Mutations in a minibinder designed against Immunity protein 26

The target was Immunity protein 26 from Paenibacillus sp. 1_12, possibly a single domain of it, with this sequence: MKVRCRDVVNPSKGTRFMALTRNTEYVVLSMEFYGDSLFAKSKGDFIIYRIIDDDNLLKPYPASIFEICSNRLSSCWVCYRNKDDAMQVLPQEWAYNGFWEQYYNDEPNALLKFDLAKKQIYSEIDN

Its binding site spanned helices, strands and loops, mixing hydrophobic with charged side chains. The starting design was a helical minibinder of 86 residues: SKYEKAKKLVVKLLNLSEEELENIVDSMVEKGADDDEIYEFVKDQGEKNPDSLKKFYPGKDATNDDVIDYAFDAMEILFMARKAKK

Structure prediction before any mutation:
Amino acid sequence: MKVRCRDVVNPSKGTRFMALTRNTEYVVLSMEFYGDSLFAKSKGDFIIYRIIDDDNLLKPYPASIFEICSNRLSSCWVCYRNKDDAMQVLPQEWAYNGFWEQYYNDEPNALLKFDLAKKQIYSEIDN
Amino acid sequence: SKYEKAKKLVVKLLNLSEEELENIVDSMVEKGADDDEIYEFVKDQGEKNPDSLKKFYPGKDATNDDVIDYAFDAMEILFMARKAKK
Repeated sequence: MKVRCRDVVNPSKGTRFMALTRNTEYVVLSMEFYGDSLFAKSKGDFIIYRIIDDDNLLKPYPASIFEICSNRLSSCWVCYRNKDDAMQVLPQEWAYNGFWEQYYNDEPNALLKFDLAKKQIYSEIDN
Repeated sequence: SKYEKAKKLVVKLLNLSEEELENIVDSMVEKGADDDEIYEFVKDQGEKNPDSLKKFYPGKDATNDDVIDYAFDAMEILFMARKAKK
């Protein structure tokens, strides 16, 4: 799935997302769907896209500031829900508790799982 | 590394040493600090060091609040990584 940034303003805070560029396309690597959540509210939406931003860092961004420009779902995505209420749509190899912590801590197995699925998702983006 | 990139951003934006920042992150993770507590630290530190914020975005249209939120996003990366070591 590919999205275009329509706006760089956090809808909840009114501040600018410094690592997004308006009209730039980004590849969605995972999605999160929250109920009532202070985390999601602070990010600006209860639907969160995880994308690699202009800093080349994977960050959670509010879905509401993007327009979907390629709506094909990745073949490696599954639904996963942990005890924390957020439903995730993400690569199967990432679908366990603690993956994101391991990824940000540069753990070798998490980095490998990330890179393989990221390459798969990017290879599916065409048109 | 993602941790080192985020650490360098926070050090630069908030005028901290790497050692000071590491100690702060360790302390806040140990206490179970929530996002509001992390945000308030970043906001307070950024407001004390407005020249440091401007070094990152000289002559840009970004407000101090924009750069504080940007620093907070980098702090969240540091917290995620440190939780993995516990």

All structures and effects described here were computed, and none was measured. Each round mutated the incumbent, the best design so far, and was compared with it. Residues belong to the binder unless marked as the target's.

In round 1, M to L at position 80, in helix 5, was predicted to leave binding about unchanged. Leucine still packed against target E101 and Y104 but no longer reached target W100, while K83 gained a salt bridge to target E101. The starting design remained the incumbent.

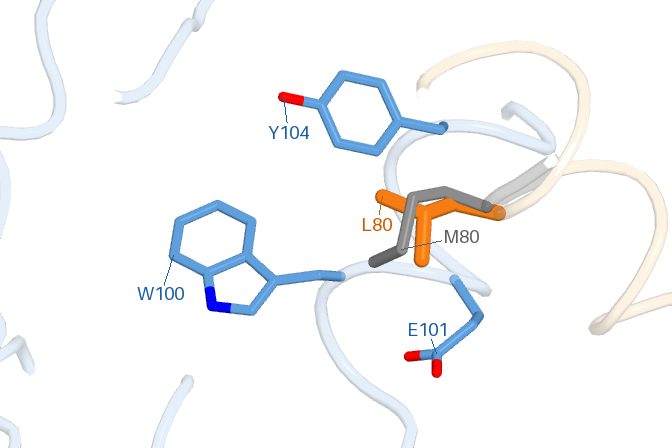
M to L at position 80 beside target W100, E101 and Y104, with the old side chain gray, the new one orange and target residues blue. Each close-up shows one of several predicted models, with close polar atoms joined by dashes; the text goes by what most predictions agree on, which may be fewer bonds.

Round 2 combined D to T at position 69, E to D at 76, M to W at 80 and K to L at 85, and was predicted to impair binding greatly. Threonine kept a hydrogen bond to target T15 but lacked the charge to pair with target K13. Tryptophan lost the packing of M80, only grazing target E101. Either loss could have contributed.

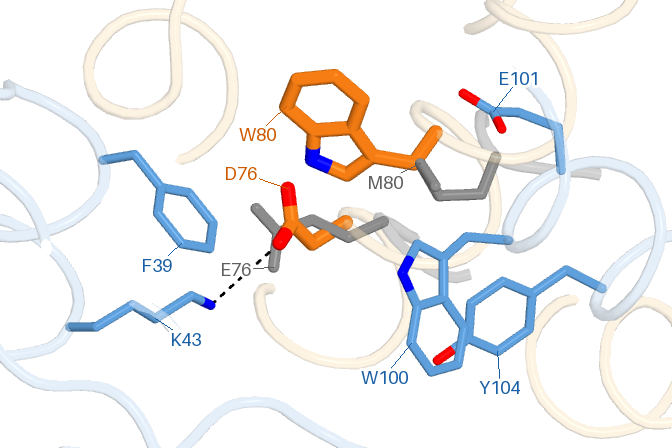
M to W at position 80 and E to D at 76, with target F39, K43, W100, E101 and Y104.

Y to N at position 70, in helix 5, was predicted to diminish binding in round 3. Tyrosine had packed against target M18 and D55 and hydrogen-bonded to the latter. The shorter asparagine bonded to the backbone of target R16 and M18 but lost target D55, apparently a poor exchange.

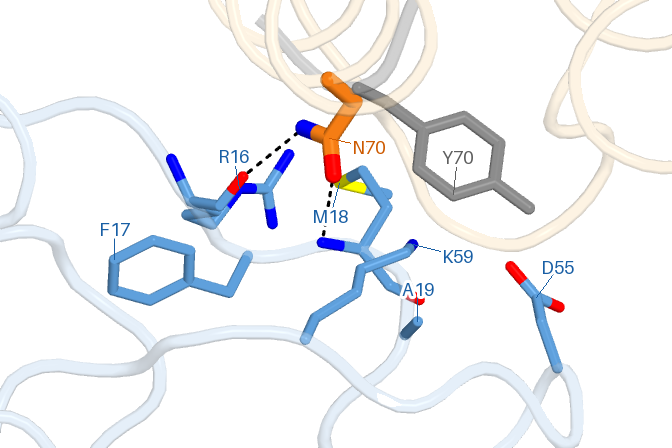
Y to N at position 70, with target R16, F17, M18, A19, D55 and K59.

Round 4 paired Y to N at position 70 with F to R at 72, and was predicted to impair binding severely. Phenylalanine had only brushed target K43, whereas arginine brought a positive charge near target K13. Repulsion may explain why this fared worse than the asparagine alone.

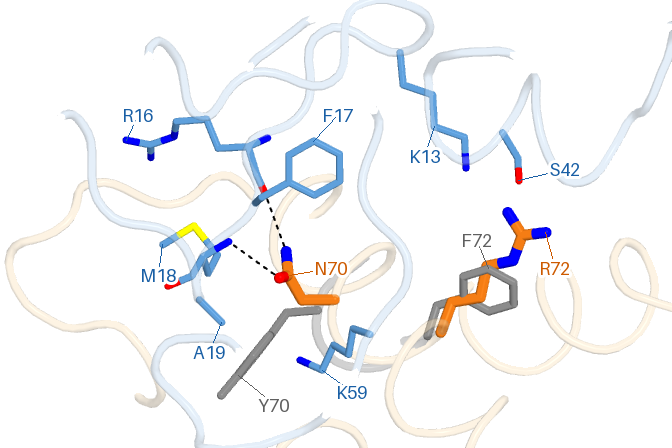
Y to N at position 70 and F to R at 72, with target residues including K13, R16, M18 and S42.

In round 5, Y to R at position 39, in helix 3, was predicted to have little effect on binding and was not kept. Arginine replaced a marginal contact with target K13 by a nearby like charge, so such proximity was not always costly.

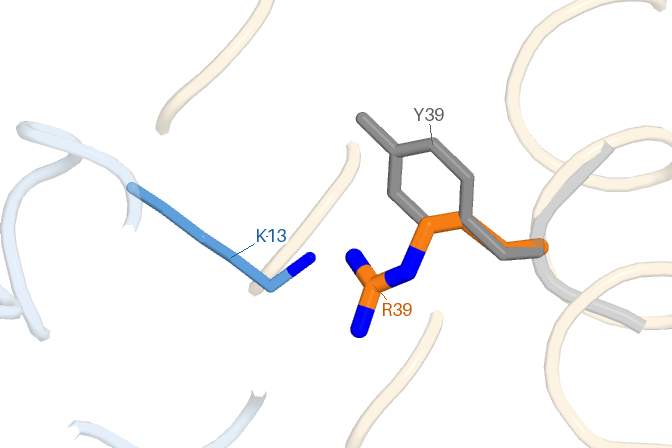
Y to R at position 39 beside target K13.

Round 6 introduced D to F at position 35, Y to I at 57, D to T at 65 and M to Y at 80, which together were predicted to diminish binding sharply. Phenylalanine gained packing against target F39, and Y80 kept methionine's partners. However, both position 57 and D66 lost their packing against target M18, a possible cause.

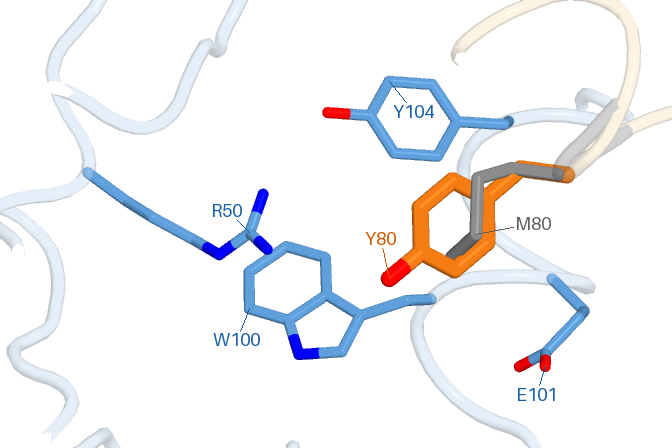
M to Y at position 80, with target R50, W100, E101 and Y104.

M to F at position 80, in round 7, was predicted to impair binding. The ring packed against target E101 and Y104 but not W100, and A84 lost contact with target N105. Since leucine had given up target W100 harmlessly, the rigid ring's shape seemed the likelier problem.

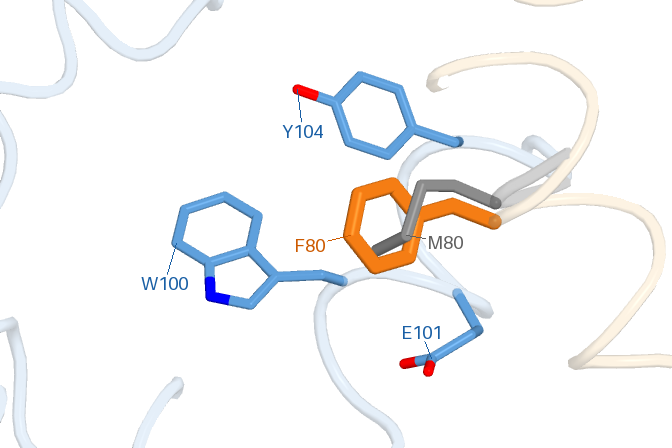
M to F at position 80, with target W100, E101 and Y104.

In round 8, A to M at position 74, in helix 5, was predicted to improve binding. Alanine had made no stable contact, but the longer methionine reached L57 on a target strand, probably burying more hydrophobic surface. This design became the incumbent.

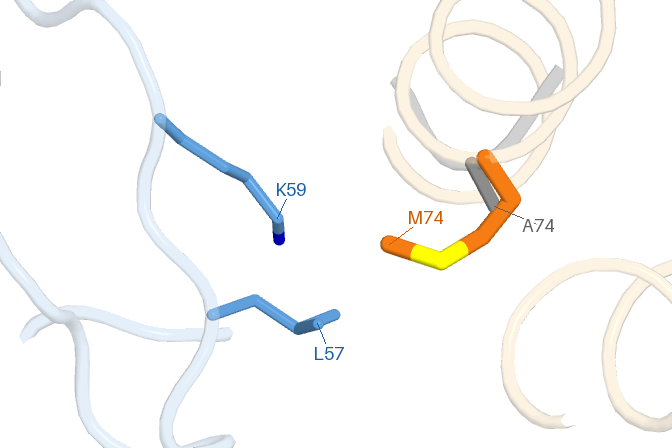
A to M at position 74, with target L57 and K59.

Round 9 made D to T at position 36, F to T at 56, D to N at 61 and A to Y at 81, and was predicted to diminish binding greatly. Neutralizing loop residue D61 removed its salt bridge to target R16, and its backbone hydrogen bond there also disappeared. Tyrosine kept alanine's contact with target N105 but lost target Y104, perhaps through crowding.

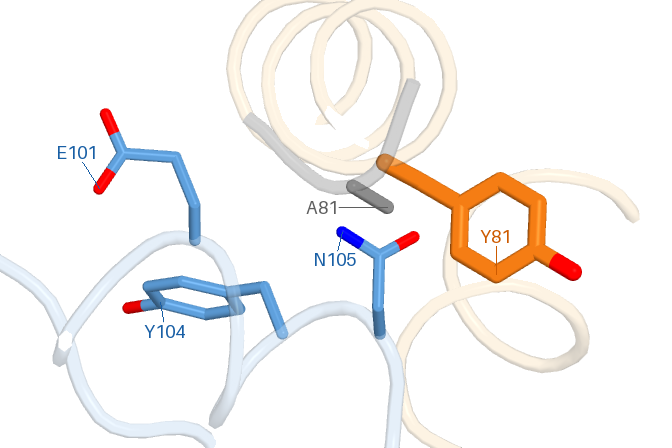
A to Y at position 81, with target E101, Y104 and N105.

Together, V to Y at position 67 and Y to F at 70 were predicted to impair binding severely in round 10. Both rings packed against target M18, but F70 lacked the hydroxyl that had bonded to target D55. This echoed round 3, although the added bulk at 67 could also have mattered.

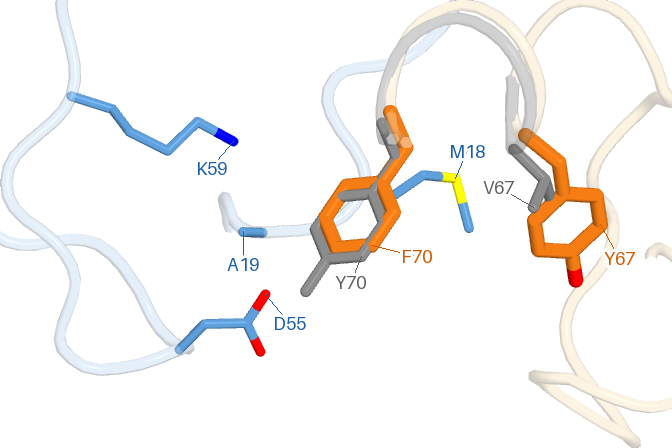
Y to F at position 70 and V to Y at 67, with target M18, A19, D55 and K59.

Round 11 combined K to P at position 2, K to S at 60, E to Q at 76 and A to I at 84, and was predicted to diminish binding. In helix 1, proline kept packing against target Y103 and Y104 but lost lysine's salt bridge and backbone hydrogen bond to target D106, having neither a charge nor an amide hydrogen. Glutamine reduced the salt bridge with target K43 to a hydrogen bond.

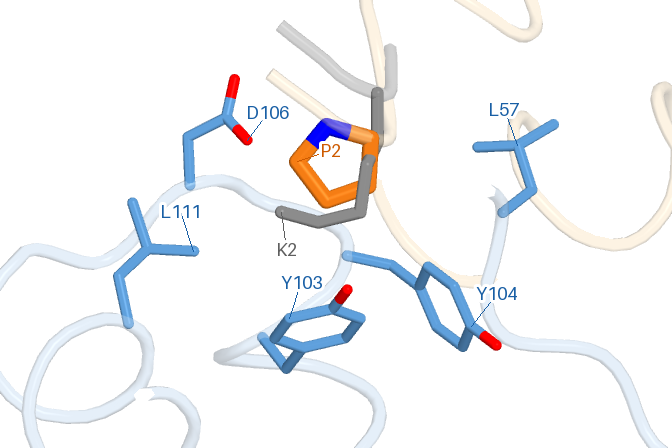
K to P at position 2, with target L57, Y103, Y104, D106 and L111.

In round 12, K to M at position 2, Y to R at 70, I to L at 77 and A to R at 84 were predicted to impair binding greatly. Methionine preserved lysine's packing against target L57, Y103 and Y104 but none of its polar bonds. R70 formed a salt bridge with target D55, yet lay near the positive target K59, which may have offset the gain.

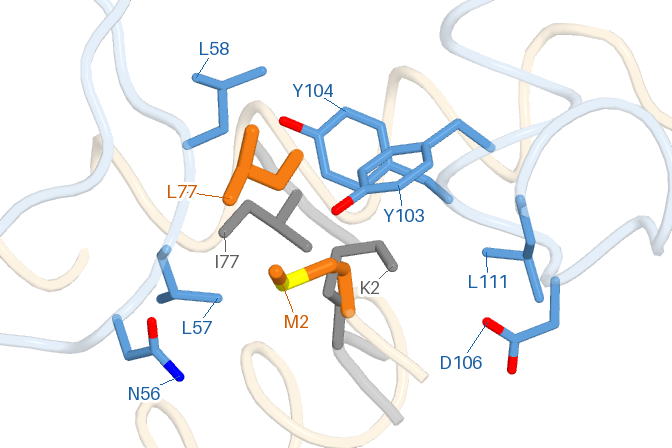
K to M at position 2 and I to L at 77, with target residues including L57, Y103, Y104 and D106.

Round 13 brought K to M at position 5, K to Q at 60, D to M at 66 and Y to F at 70, and was predicted to diminish binding drastically. The binder could not be placed reliably, so its new contacts were unknown. The replaced residues had hydrogen-bonded to target D55 (K5 and Y70) and R16 (D66).

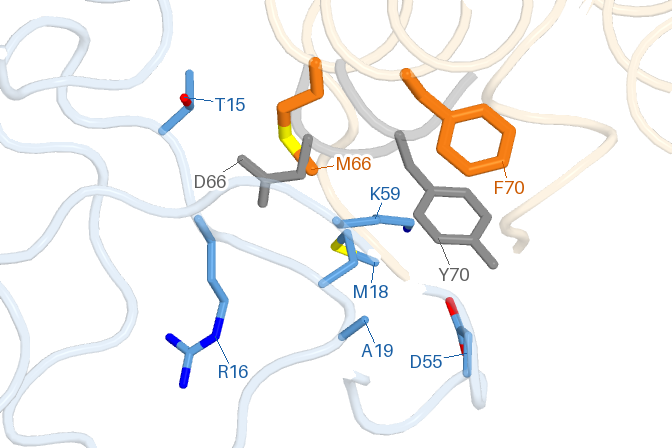
D to M at position 66 and Y to F at 70, with target T15, R16, M18, A19, D55 and K59.

In round 14, F to W at position 56, E to L at 76, M to L at 80 and K to Q at 85 were predicted to boost binding. Glutamine added a hydrogen bond to the existing packing against target N105, and D73 gained a salt bridge to target K59. Neither W56 nor L76 made a stable contact, and the bridge from position 76 to target K43 vanished. No single mutation could be credited, and all four entered the incumbent.

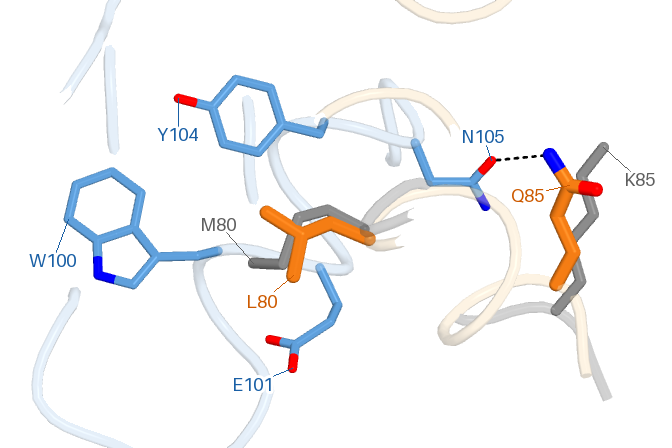
M to L at position 80 and K to Q at 85, with target W100, E101, Y104 and N105.

K to R at position 86, the C terminus, was predicted to make little difference to binding in round 15 and was not kept. Neither side chain engaged the target consistently.

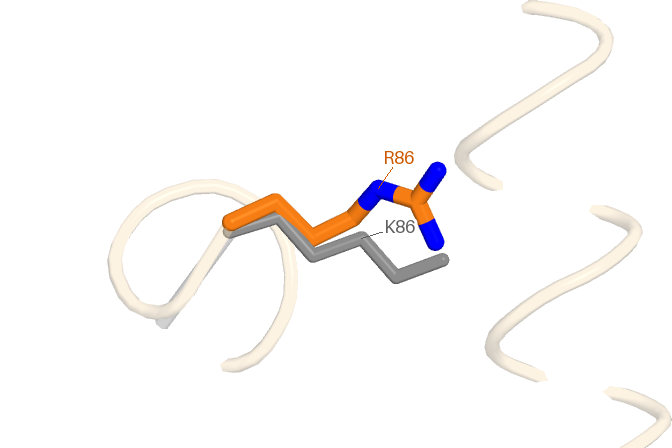
K to R at position 86, with no target residue near enough to draw.

In round 16, K to Y at position 83, in helix 5, was predicted to impair binding greatly. Lysine had formed a salt bridge with target E101, which the uncharged tyrosine scarcely reached. The bridge from D73 to target K59 and the packing of A81 against target Y104 also disappeared, suggesting a wider disturbance.

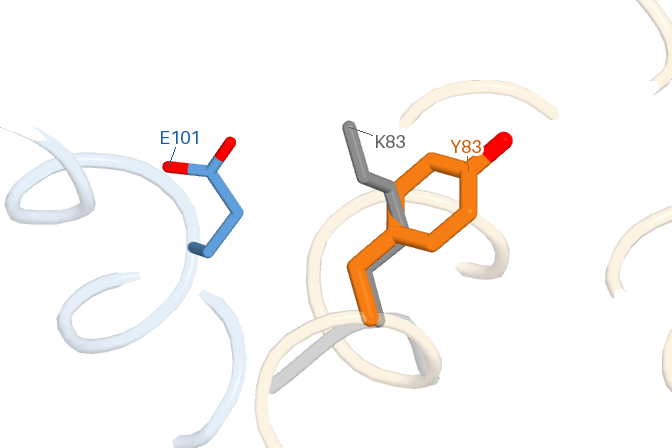
K to Y at position 83 beside target E101.

Round 17 paired D to P at position 35 with P to E at 58, and was predicted to improve binding. In helix 3, proline packed against target L38 and F39, where aspartate had made no lasting contact; its nonpolar ring plausibly suited this hydrophobic patch. Loop position 58 stayed off the interface, while W56 gained packing against target M18. Both mutations were carried forward, their contributions unresolved.

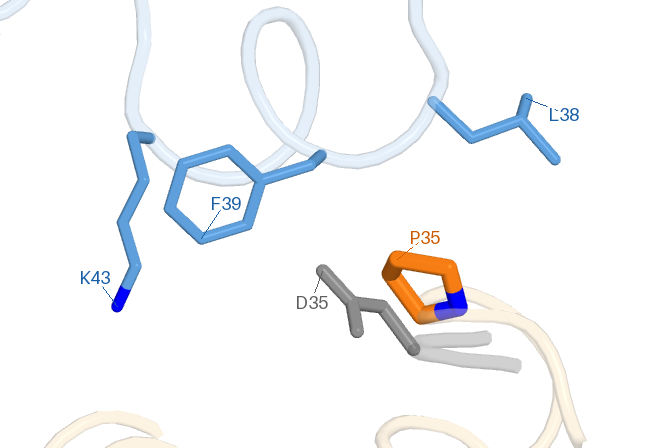
D to P at position 35, with target L38, F39 and K43.

In round 18, P to N at position 35, W to V at 56, A to S at 62 and A to V at 81 were predicted to diminish binding sharply. Asparagine gave up the packing against target L38 and F39, and positions 56, 62 and 70 all lost theirs against target M18. Valine at 81 kept alanine's partners, so the lost hydrophobic contacts seemed the likelier cause.

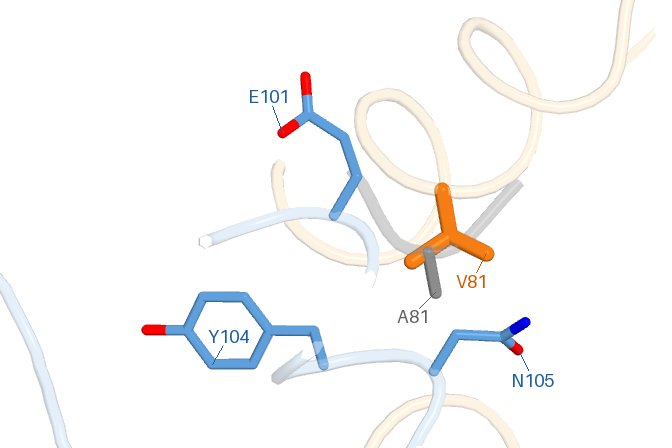
A to V at position 81, with target E101, Y104 and N105.

The best design overall came from round 17. It carried the mutations of rounds 8, 14 and 17, had a confidently modelled interface, and was predicted to bind far better than the starting design. Its sequence was: SKYEKAKKLVVKLLNLSEEELENIVDSMVEKGADPDEIYEFVKDQGEKNPDSLKKWYEGKDATNDDVIDYAFDMMLILFLARKAQK

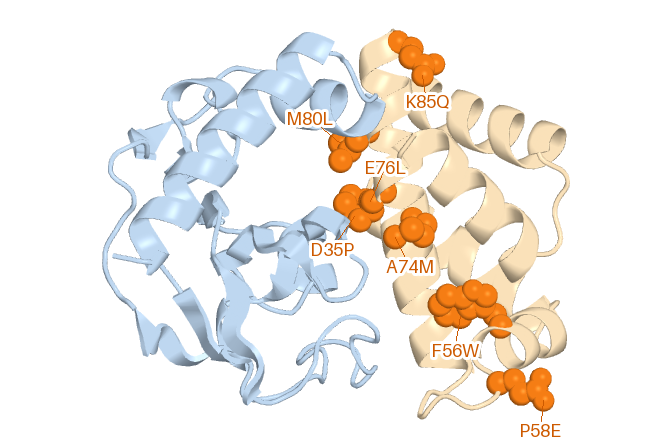
The whole complex, with the target pale blue, the binder pale orange and side chains that differ from the start as orange spheres.

For this target, the predictions favored an interface carried mainly by helix 5. Single mutations supported methionine at 74 against target L57, tyrosine at 70 spanning target M18 and D55, lysine at 83 opposite target E101, and leucine or methionine at 80. Combined mutations, less conclusively, favored proline at 35 against target L38 and F39, packing from positions 56 and 62 around target M18, lysine at 2 for target D106, and glutamine at 85 for target N105. Aspartates at 69 and 73 complemented target K13, K43 and K59 in the model. The predictions argued against aromatic residues at 80, arginine at 72, and giving up the hydrogen bond from Y70 or the positive charge at 83.